A binder that approaches a small helix-and-loop protein faces a problem of chemical matching: it must shelter greasy side chains from water while giving every polar group it covers a new partner. Here the target was an AlpA family phage regulatory protein from Gammaproteobacteria, possibly a single domain of it, and the binder was a nanobody. Every structure and binding outcome below came from computation, not experiment.

Target sequence: MTSTRLLRIKQVQQLTSLSKSYIYQLCNQNQFPKSIPLVKGGTAVAWVESEIFAFIESRIKARDEGEV

Starting nanobody: QVQLQESGGGTVQPGGSLKLSCSAAPESSIKYYYMGWFRQAPGQEREFVAGIFGVLGTTYYADSVKGRFTISRDNAMNAVYLQMNSVKAEDTAVYYCAAAEVTIGFRPGLKPDYWGQGTQVTVSS

In silico complex, binder last:
């Protein structure tokens, strides 16, 4: 079993330690996991939790490899 | 290229226990990978069993094994393990160790990039 959990912007900020504006900036630059619109035509979005964890893991690896 | 080798398969009675091991070649540090176990019974598609993800070590389980199987990892040994408890006849399959690189958009259960050769587990009385 793998439960898919969706995270709202405040949870994403807590997990990544990024500011709200910076998260949206990275999204616009295709440098962050893509958000999911929660309703058609609405502005509310969420992120898949596992994709946020994958982002965090990529930053840890980059630091350890000296690429950051 | 991650080279994986499974071991520990065999015959076990229903309700019994078995521990599978997967070693990665030392060139590939597994702590940065998604490591997982998949299984394939005759005539069936390969199905996800359990996974362990990245440096943080987040674990995931298929519903069919949750509470019975435990995935673990030893980064110093560059190895991943599957502890199988309370096994059932339905657990009979070839078990594959698998690895995927951590990328943006990765999700547990997607097909991994690297596979071992498999080890047979047979549950029989």

Residues are numbered sequentially along each chain, not by an antibody scheme, and belong to the nanobody unless identified as the target's. Each round made several replacements in the reference, the best design up to that point. At first this was the starting nanobody, which could not be placed on the target with confidence.

In round 1, T58P+V102I+I104P was predicted to boost binding. A credible complex appeared, with P58 in the CDR2 loop resting on target F53 and I102 in CDR3 lying against target A54 and E57. P104 found no lasting partner. Nonpolar side chains plausibly suited this stretch of helix, and the prolines may have stiffened the loops, but their contributions could not be separated. This design became the reference.

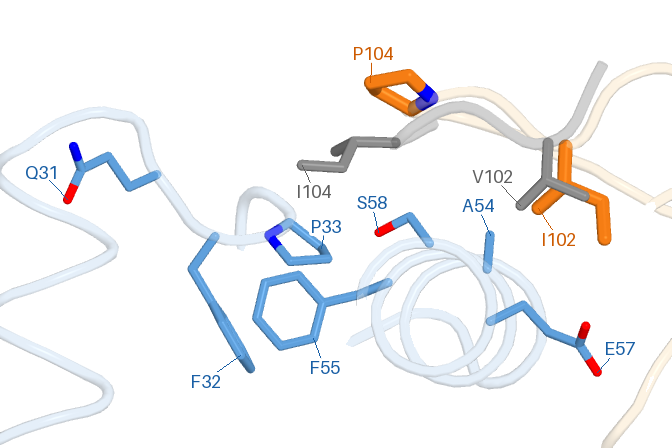
V102I and I104P near target A54, F55, E57 and S58, with old side chains gray, new ones orange and target residues blue. In every panel, a dashed line is a polar contact in that particular model; only those that persist from model to model count as bonds in the text.

Round 2 tried L56K+P58F+G105H, and predicted binding fell sharply. The variant had no reliable placement. In the reference, L56 of CDR2 had nestled among target F53, I56, E57 and I60, P58 had met target F53, and G105 had only grazed target E51. A charged lysine was probably ill suited to the largely greasy patch under L56, although the added rings could also have interfered.

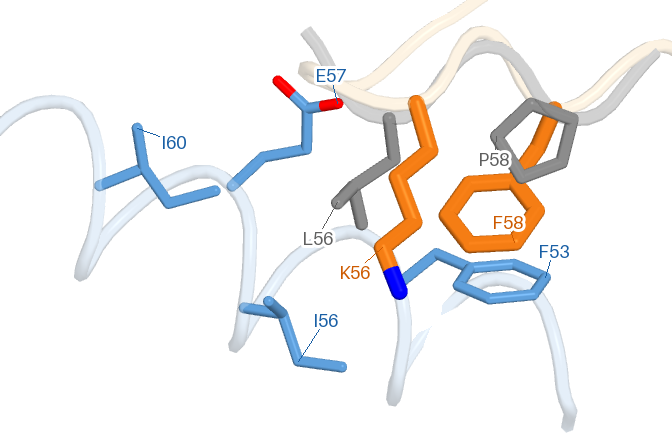
L56K and P58F, overlaid on the earlier pose, with target F53, I56, E57 and I60.

P104V+F106G+G109S, all in CDR3, was predicted to boost binding in round 3. The nanobody shifted, and V104 reached target K61 and A62, which the proline had not. The backbone hydrogen bond at position 106 moved from target S50 to target Q31, while S109, like the glycine before it, stayed unengaged. R107 gave up its salt bridge with target E51, but E101 gained one with target K61, and Y60 and I102 gained contact with target S50 and S58, respectively. Exchanging a rigid proline and a bulky ring for valine and glycine may have let the loop settle along the helix. The variant was adopted as the reference.

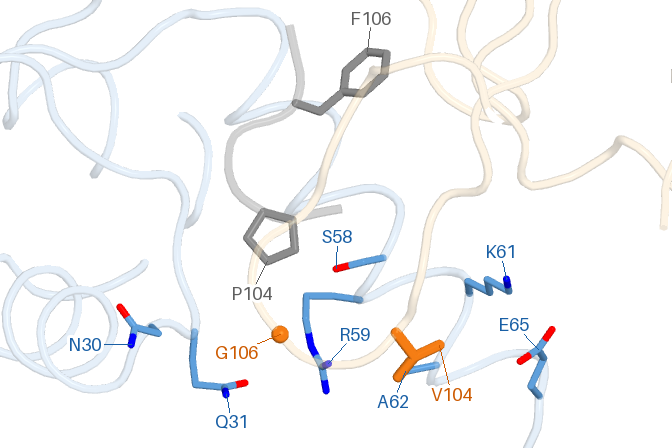
P104V and F106G, with the old binder overlaid on the new pose, beside target Q31, K61 and A62.

Round 4 brought Y33R+Y34F+P58L and a large predicted loss of binding. No dependable complex remained. In CDR1, Y33 had lacked a steady partner and Y34 had touched target T2, while P58 had rested on target F53. These modest contacts did not explain so large an effect.

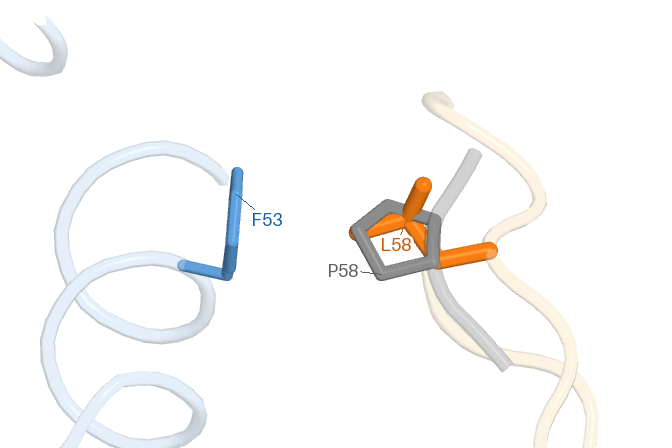
P58L beside target F53.

In round 5, V104P+G106F+R107P was predicted to diminish binding greatly. Position 104 left target K61 and A62 for target F55 and S58. F106 leaned on target Q31 without the former hydrogen bond, and P107 lost the arginine's hydrogen bonds and packing along the target loop from N30 to K34. I102 also lost its backbone hydrogen bond to target K61, and P108 and L110 let go of target F55 and A54, suggesting a disturbance across CDR3.

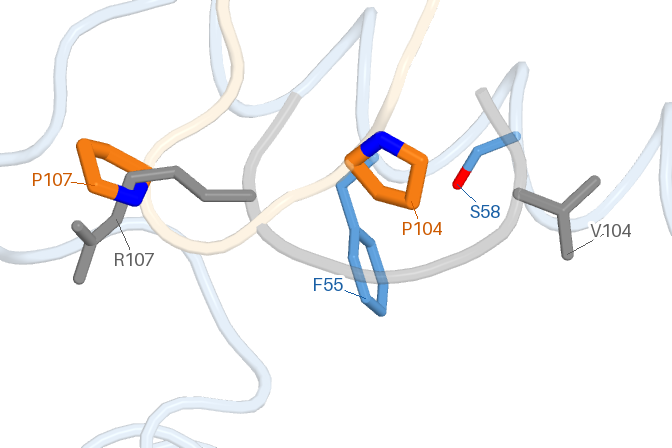
V104P and R107P, with the old binder overlaid on the new pose, near target F55 and S58.

F53W+I102R+R107N followed in round 6 and was expected to diminish binding severely. The binding position became uncertain. Nanobody F53, in CDR2, had covered target S50, F53, A54 and E57, and I102 had adjoined it on target A54, E57 and S58. A larger ring and a charged arginine may have fitted this shared surface poorly, while asparagine offered less reach toward the target loop than R107.

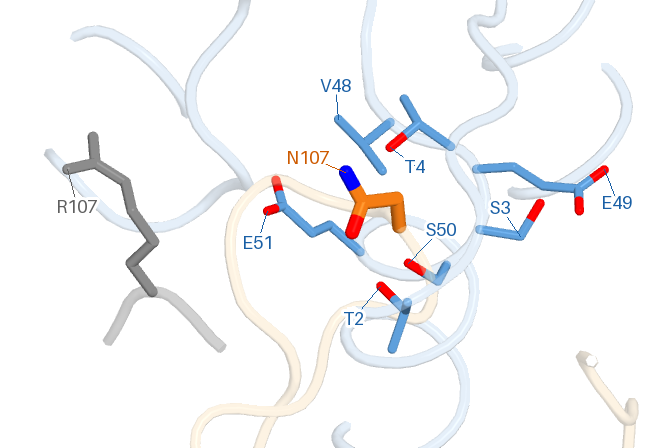
R107N, overlaid on the earlier pose, with target V48, E49, S50 and E51.

For round 7, F53L+T103L+G106A, the prediction was much weaker binding. L53 retained only target F53 from the phenylalanine's footprint, and G54, V55 and L56 lost interactions with target E57. L103 gave up the threonine's faint touch on target S58. A106 traded the bond to target Q31 for contact with target N30 and a backbone bond to target K34, and R107 came close to that like-charged lysine. One reading was that leucine could not support CDR2 as the flat ring had.

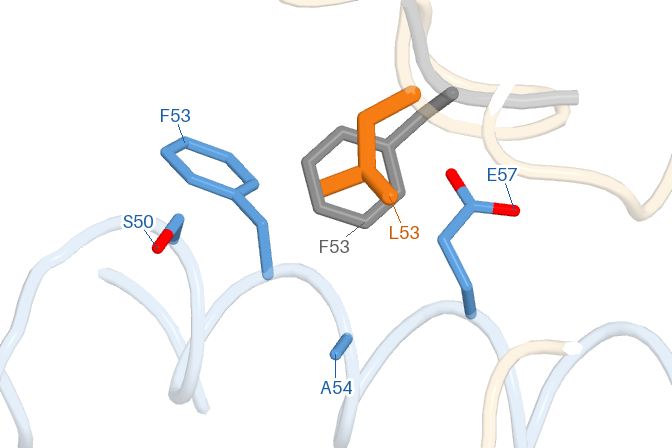
F53L with target S50, F53, A54 and E57.

Round 8, G106Y+R107P+P108R, was predicted to diminish binding. Y106 spread over target N30 through P33, and P107 moved from that loop to target A54 and F55. Position 108, however, left the nonpolar patch of target P33, A54 and F55, its arginine merely brushing target E51. L110 lost target A54, while Y34 gained target M1. The new contacts apparently did not repay the losses, perhaps because a charge suited position 108 poorly.

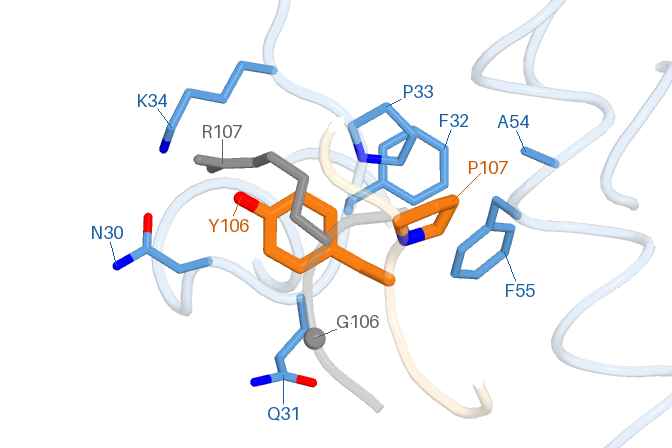
R107P and G106Y with target N30 through K34, A54 and F55.

With Y32W+G106Q+R107N in round 9, modelled binding dropped steeply. The complex could no longer be trusted. Y32 in CDR1 had lain against target K61 and D64 and hydrogen-bonded to the aspartate, an arrangement that tryptophan, lacking the hydroxyl, might not reproduce. The CDR3 replacements also put the bonds to target N30, Q31 and F32 at risk.

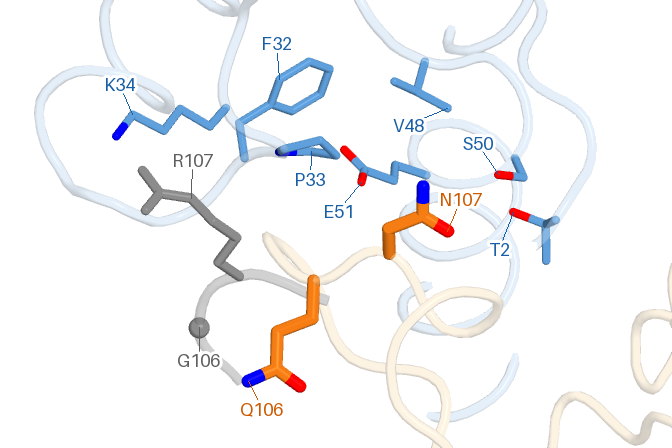
R107N and G106Q, overlaid on the earlier pose, with target F32, P33, K34 and E51.

Round 10 combined F53L+P58T+Y60S, which was predicted to diminish binding markedly. No clear docking position survived. All were CDR2 residues facing the helix: F53 and P58 had shared target F53, and Y60 had touched target S50 while hydrogen-bonding to target E49. Serine retained a hydroxyl but probably could not carry it far enough, and the nonpolar cover was reduced as well.

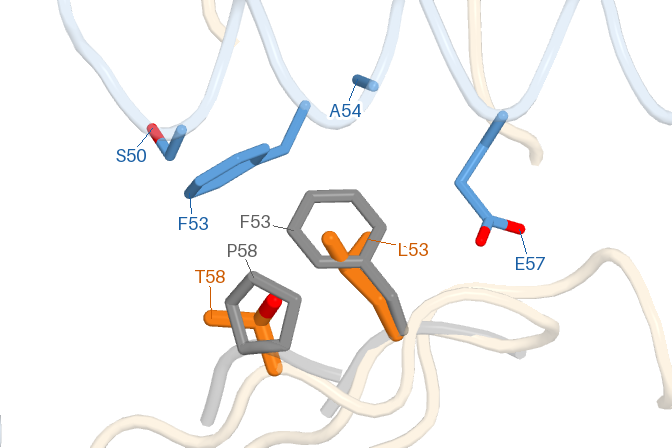
F53L and P58T with target S50, F53, A54 and E57.

F53T+L56Y+P108V, in round 11, also gave a large predicted decline. The nanobody found no convincing seat. The replacements altered both nonpolar regions at once, F53 and L56 having covered the helix around target F53 and P108 having met target P33, A54 and F55. Threonine presumably covered too little, and tyrosine may have crowded the leucine's site.

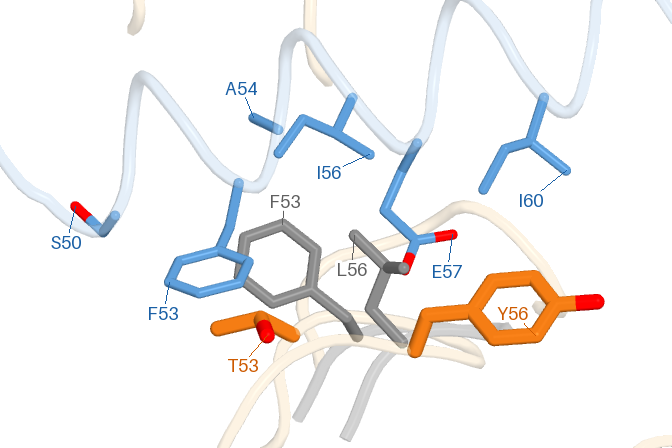
L56Y and F53T with target S50, F53, I56, E57 and I60.

In round 12, Y32I+V104L+L110I was predicted to diminish binding considerably. Placement was again unreliable. Isoleucine could not supply the hydrogen bond from Y32 to target D64. The other replacements looked conservative, but they changed the length or branching of V104, against target K61 and A62, and L110, against target S50 and A54, where shape may have mattered.

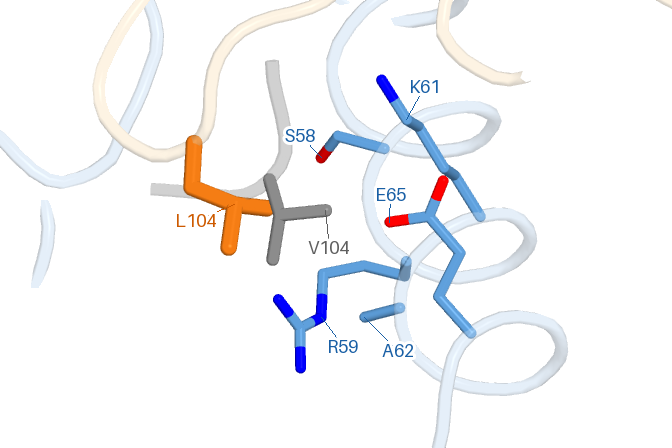
V104L, overlaid on the earlier pose, with target S58, K61, A62 and E65.

Round 13 introduced F53S+V104W+P108I, and computed binding was far weaker. There was no credible complex to inspect. Serine removed the ring that had covered the helix, tryptophan was probably too large for the valine's place at target K61 and A62, and isoleucine reshaped the contact with target P33, A54 and F55.

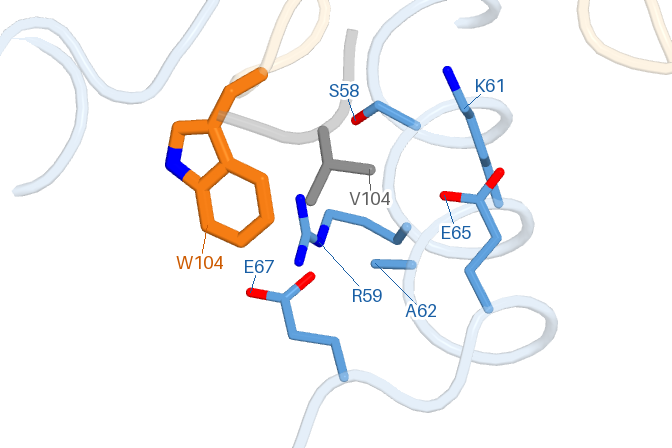
V104W with target S58, K61, A62 and E65.

P58I+G106F+R107P left predicted binding essentially unchanged in round 14. I58 met target F53 as proline had, F106 replaced the bond to target Q31 with packing, and P107 only skimmed the target loop. L56 lost target I60, and P108 lost target P33. The hydrogen bonds from positions 106 and 107 thus seemed dispensable. Round 5 had shared G106F+R107P, so V104P became the likelier cause of that decline, unless I58 was compensating here. The reference from round 3 was retained.

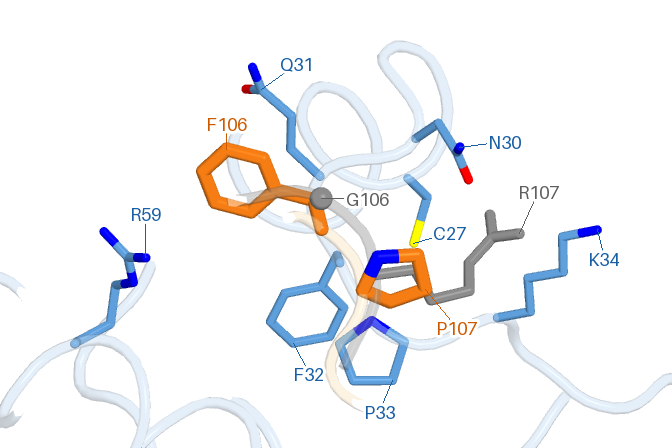
R107P and G106F with target N30, Q31, F32 and P33.

In round 15, V55T+V104W+L110Y was predicted to diminish binding strongly. The nanobody shifted, and W104 lay on target Q31 through P33, A54 and F55, away from the valine's site. Y110 left target S50 and A54 and scarcely reached target T2. T55 added a hydrogen bond to target E57 but lost target I60, while F53, G54 and L56 lost interactions with that glutamate. The larger CDR3 rings may have pulled CDR2 out of register.

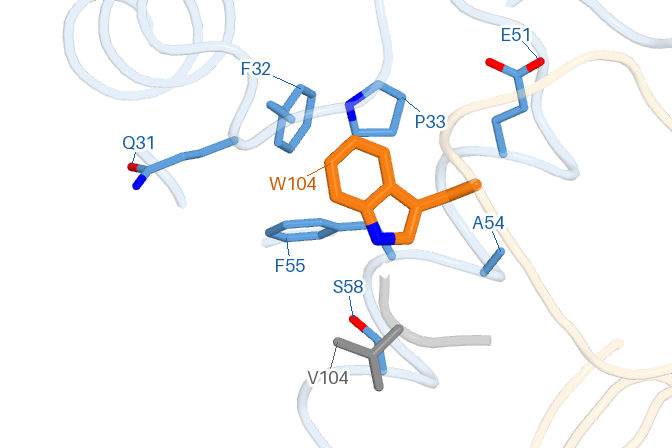
V104W, with the old binder overlaid on the new pose, beside target Q31, F32, P33, A54 and F55.

Round 16 tested S28I+R107P+P108Y, which was predicted to boost binding. Y108 kept the proline's contacts with target P33, A54 and F55 and extended to target F32. P107 surrendered the arginine's contacts, and position 28 in CDR1 remained unengaged. K31 gained a salt bridge with target D64 and G57 a backbone bond to target E57, although L56 lost packing against target I56 and E57, and G106 lost its bond to target Q31. An aromatic ring filling the patch between loop and helix was a plausible explanation, though it was not tested alone. This became the reference.

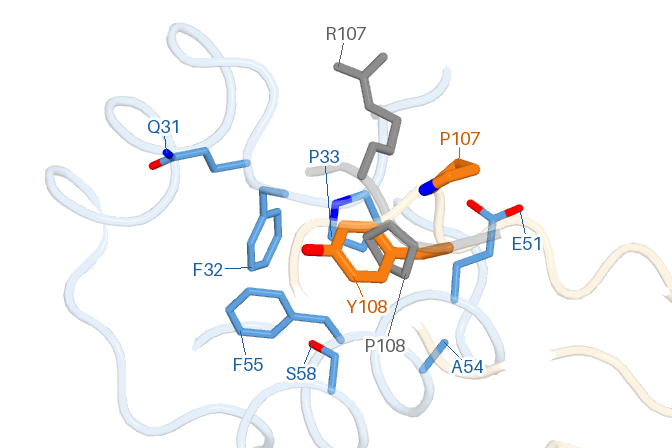
P108Y and R107P with target F32, P33, A54 and F55.

K31D+G54V+V55A, in round 17, produced a large fall in predicted binding. Aspartate at position 31 abolished the salt bridge with target D64, as expected for like charges. V54 lost the glycine's backbone bond to target E57, and A55 kept its bond but no longer reached target I60. L56 regained some packing, yet it and G57 lost their backbone bonds to target E57. Glycine may have allowed the turn that pointed these backbone groups at the carboxylate.

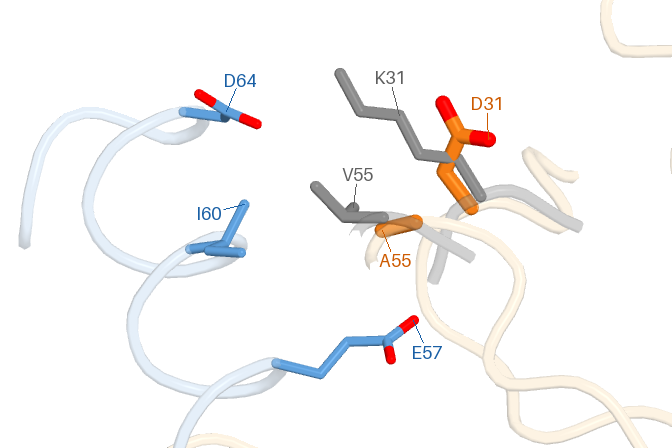
V55A and K31D with target E57, I60 and D64.

In round 18, I102V+V104P+Y108P was predicted to diminish binding substantially. V102 still touched target A54, E57 and S58 but lacked the backbone bond to target K61. P104 retreated to target S58, and P108 lost target F32 and F55 while picking up target E51. The K31 salt bridge, the G57 bond and the L110 contact with target A54 also disappeared, suggesting that the smaller or more rigid CDR3 residues loosened the wider interface.

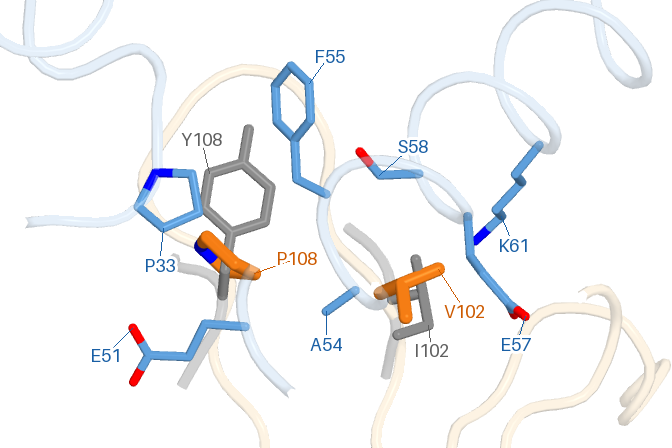
Y108P and I102V with target P33, A54, F55, S58 and K61.

The best design overall came from round 16 and carried forward the changes of rounds 1 and 3, some of them since replaced. It had a confidently modelled interface and was predicted to bind far better than the start.

Final nanobody: QVQLQESGGGTVQPGGSLKLSCSAAPEISIKYYYMGWFRQAPGQEREFVAGIFGVLGPTYYADSVKGRFTISRDNAMNAVYLQMNSVKAEDTAVYYCAAAEITVGGPYSLKPDYWGQGTQVTVSS

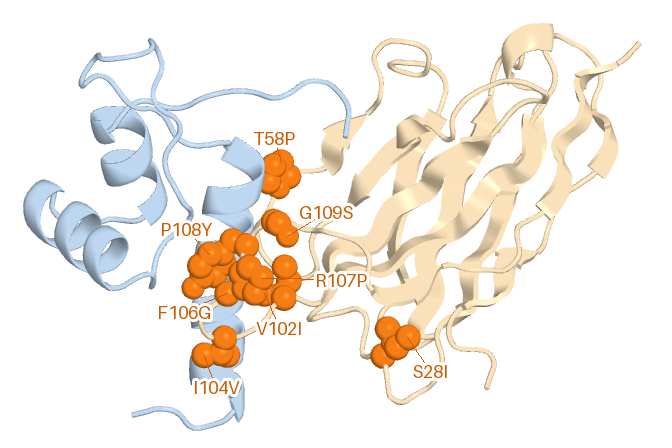
The final complex, with the target pale blue, the binder pale orange and side chains differing from the start as orange spheres.

For this target, the predictions favored well-fitted nonpolar side chains bordered by polar partners. On the helix, they favored phenylalanine at nanobody position 53, leucine at 56, proline or possibly isoleucine at 58, isoleucine at 102, valine at 104 and leucine at 110. Tyrosine at 108 suited the patch formed by target F32, P33, A54 and F55. The favored polar pairings were the backbone of G54 through G57 with target E57, K31 and Y32 with target D64, Y60 with target E49, and E101 with target K61. Position 107 needed no direct contact.

Since replacements always came in groups, the warnings are inferences. The predictions argued against charges at 56, 102 or 108, an acid at 31, a branched side chain at 54, exchanging the rings at 32 or 53, and proline or larger residues in place of V104.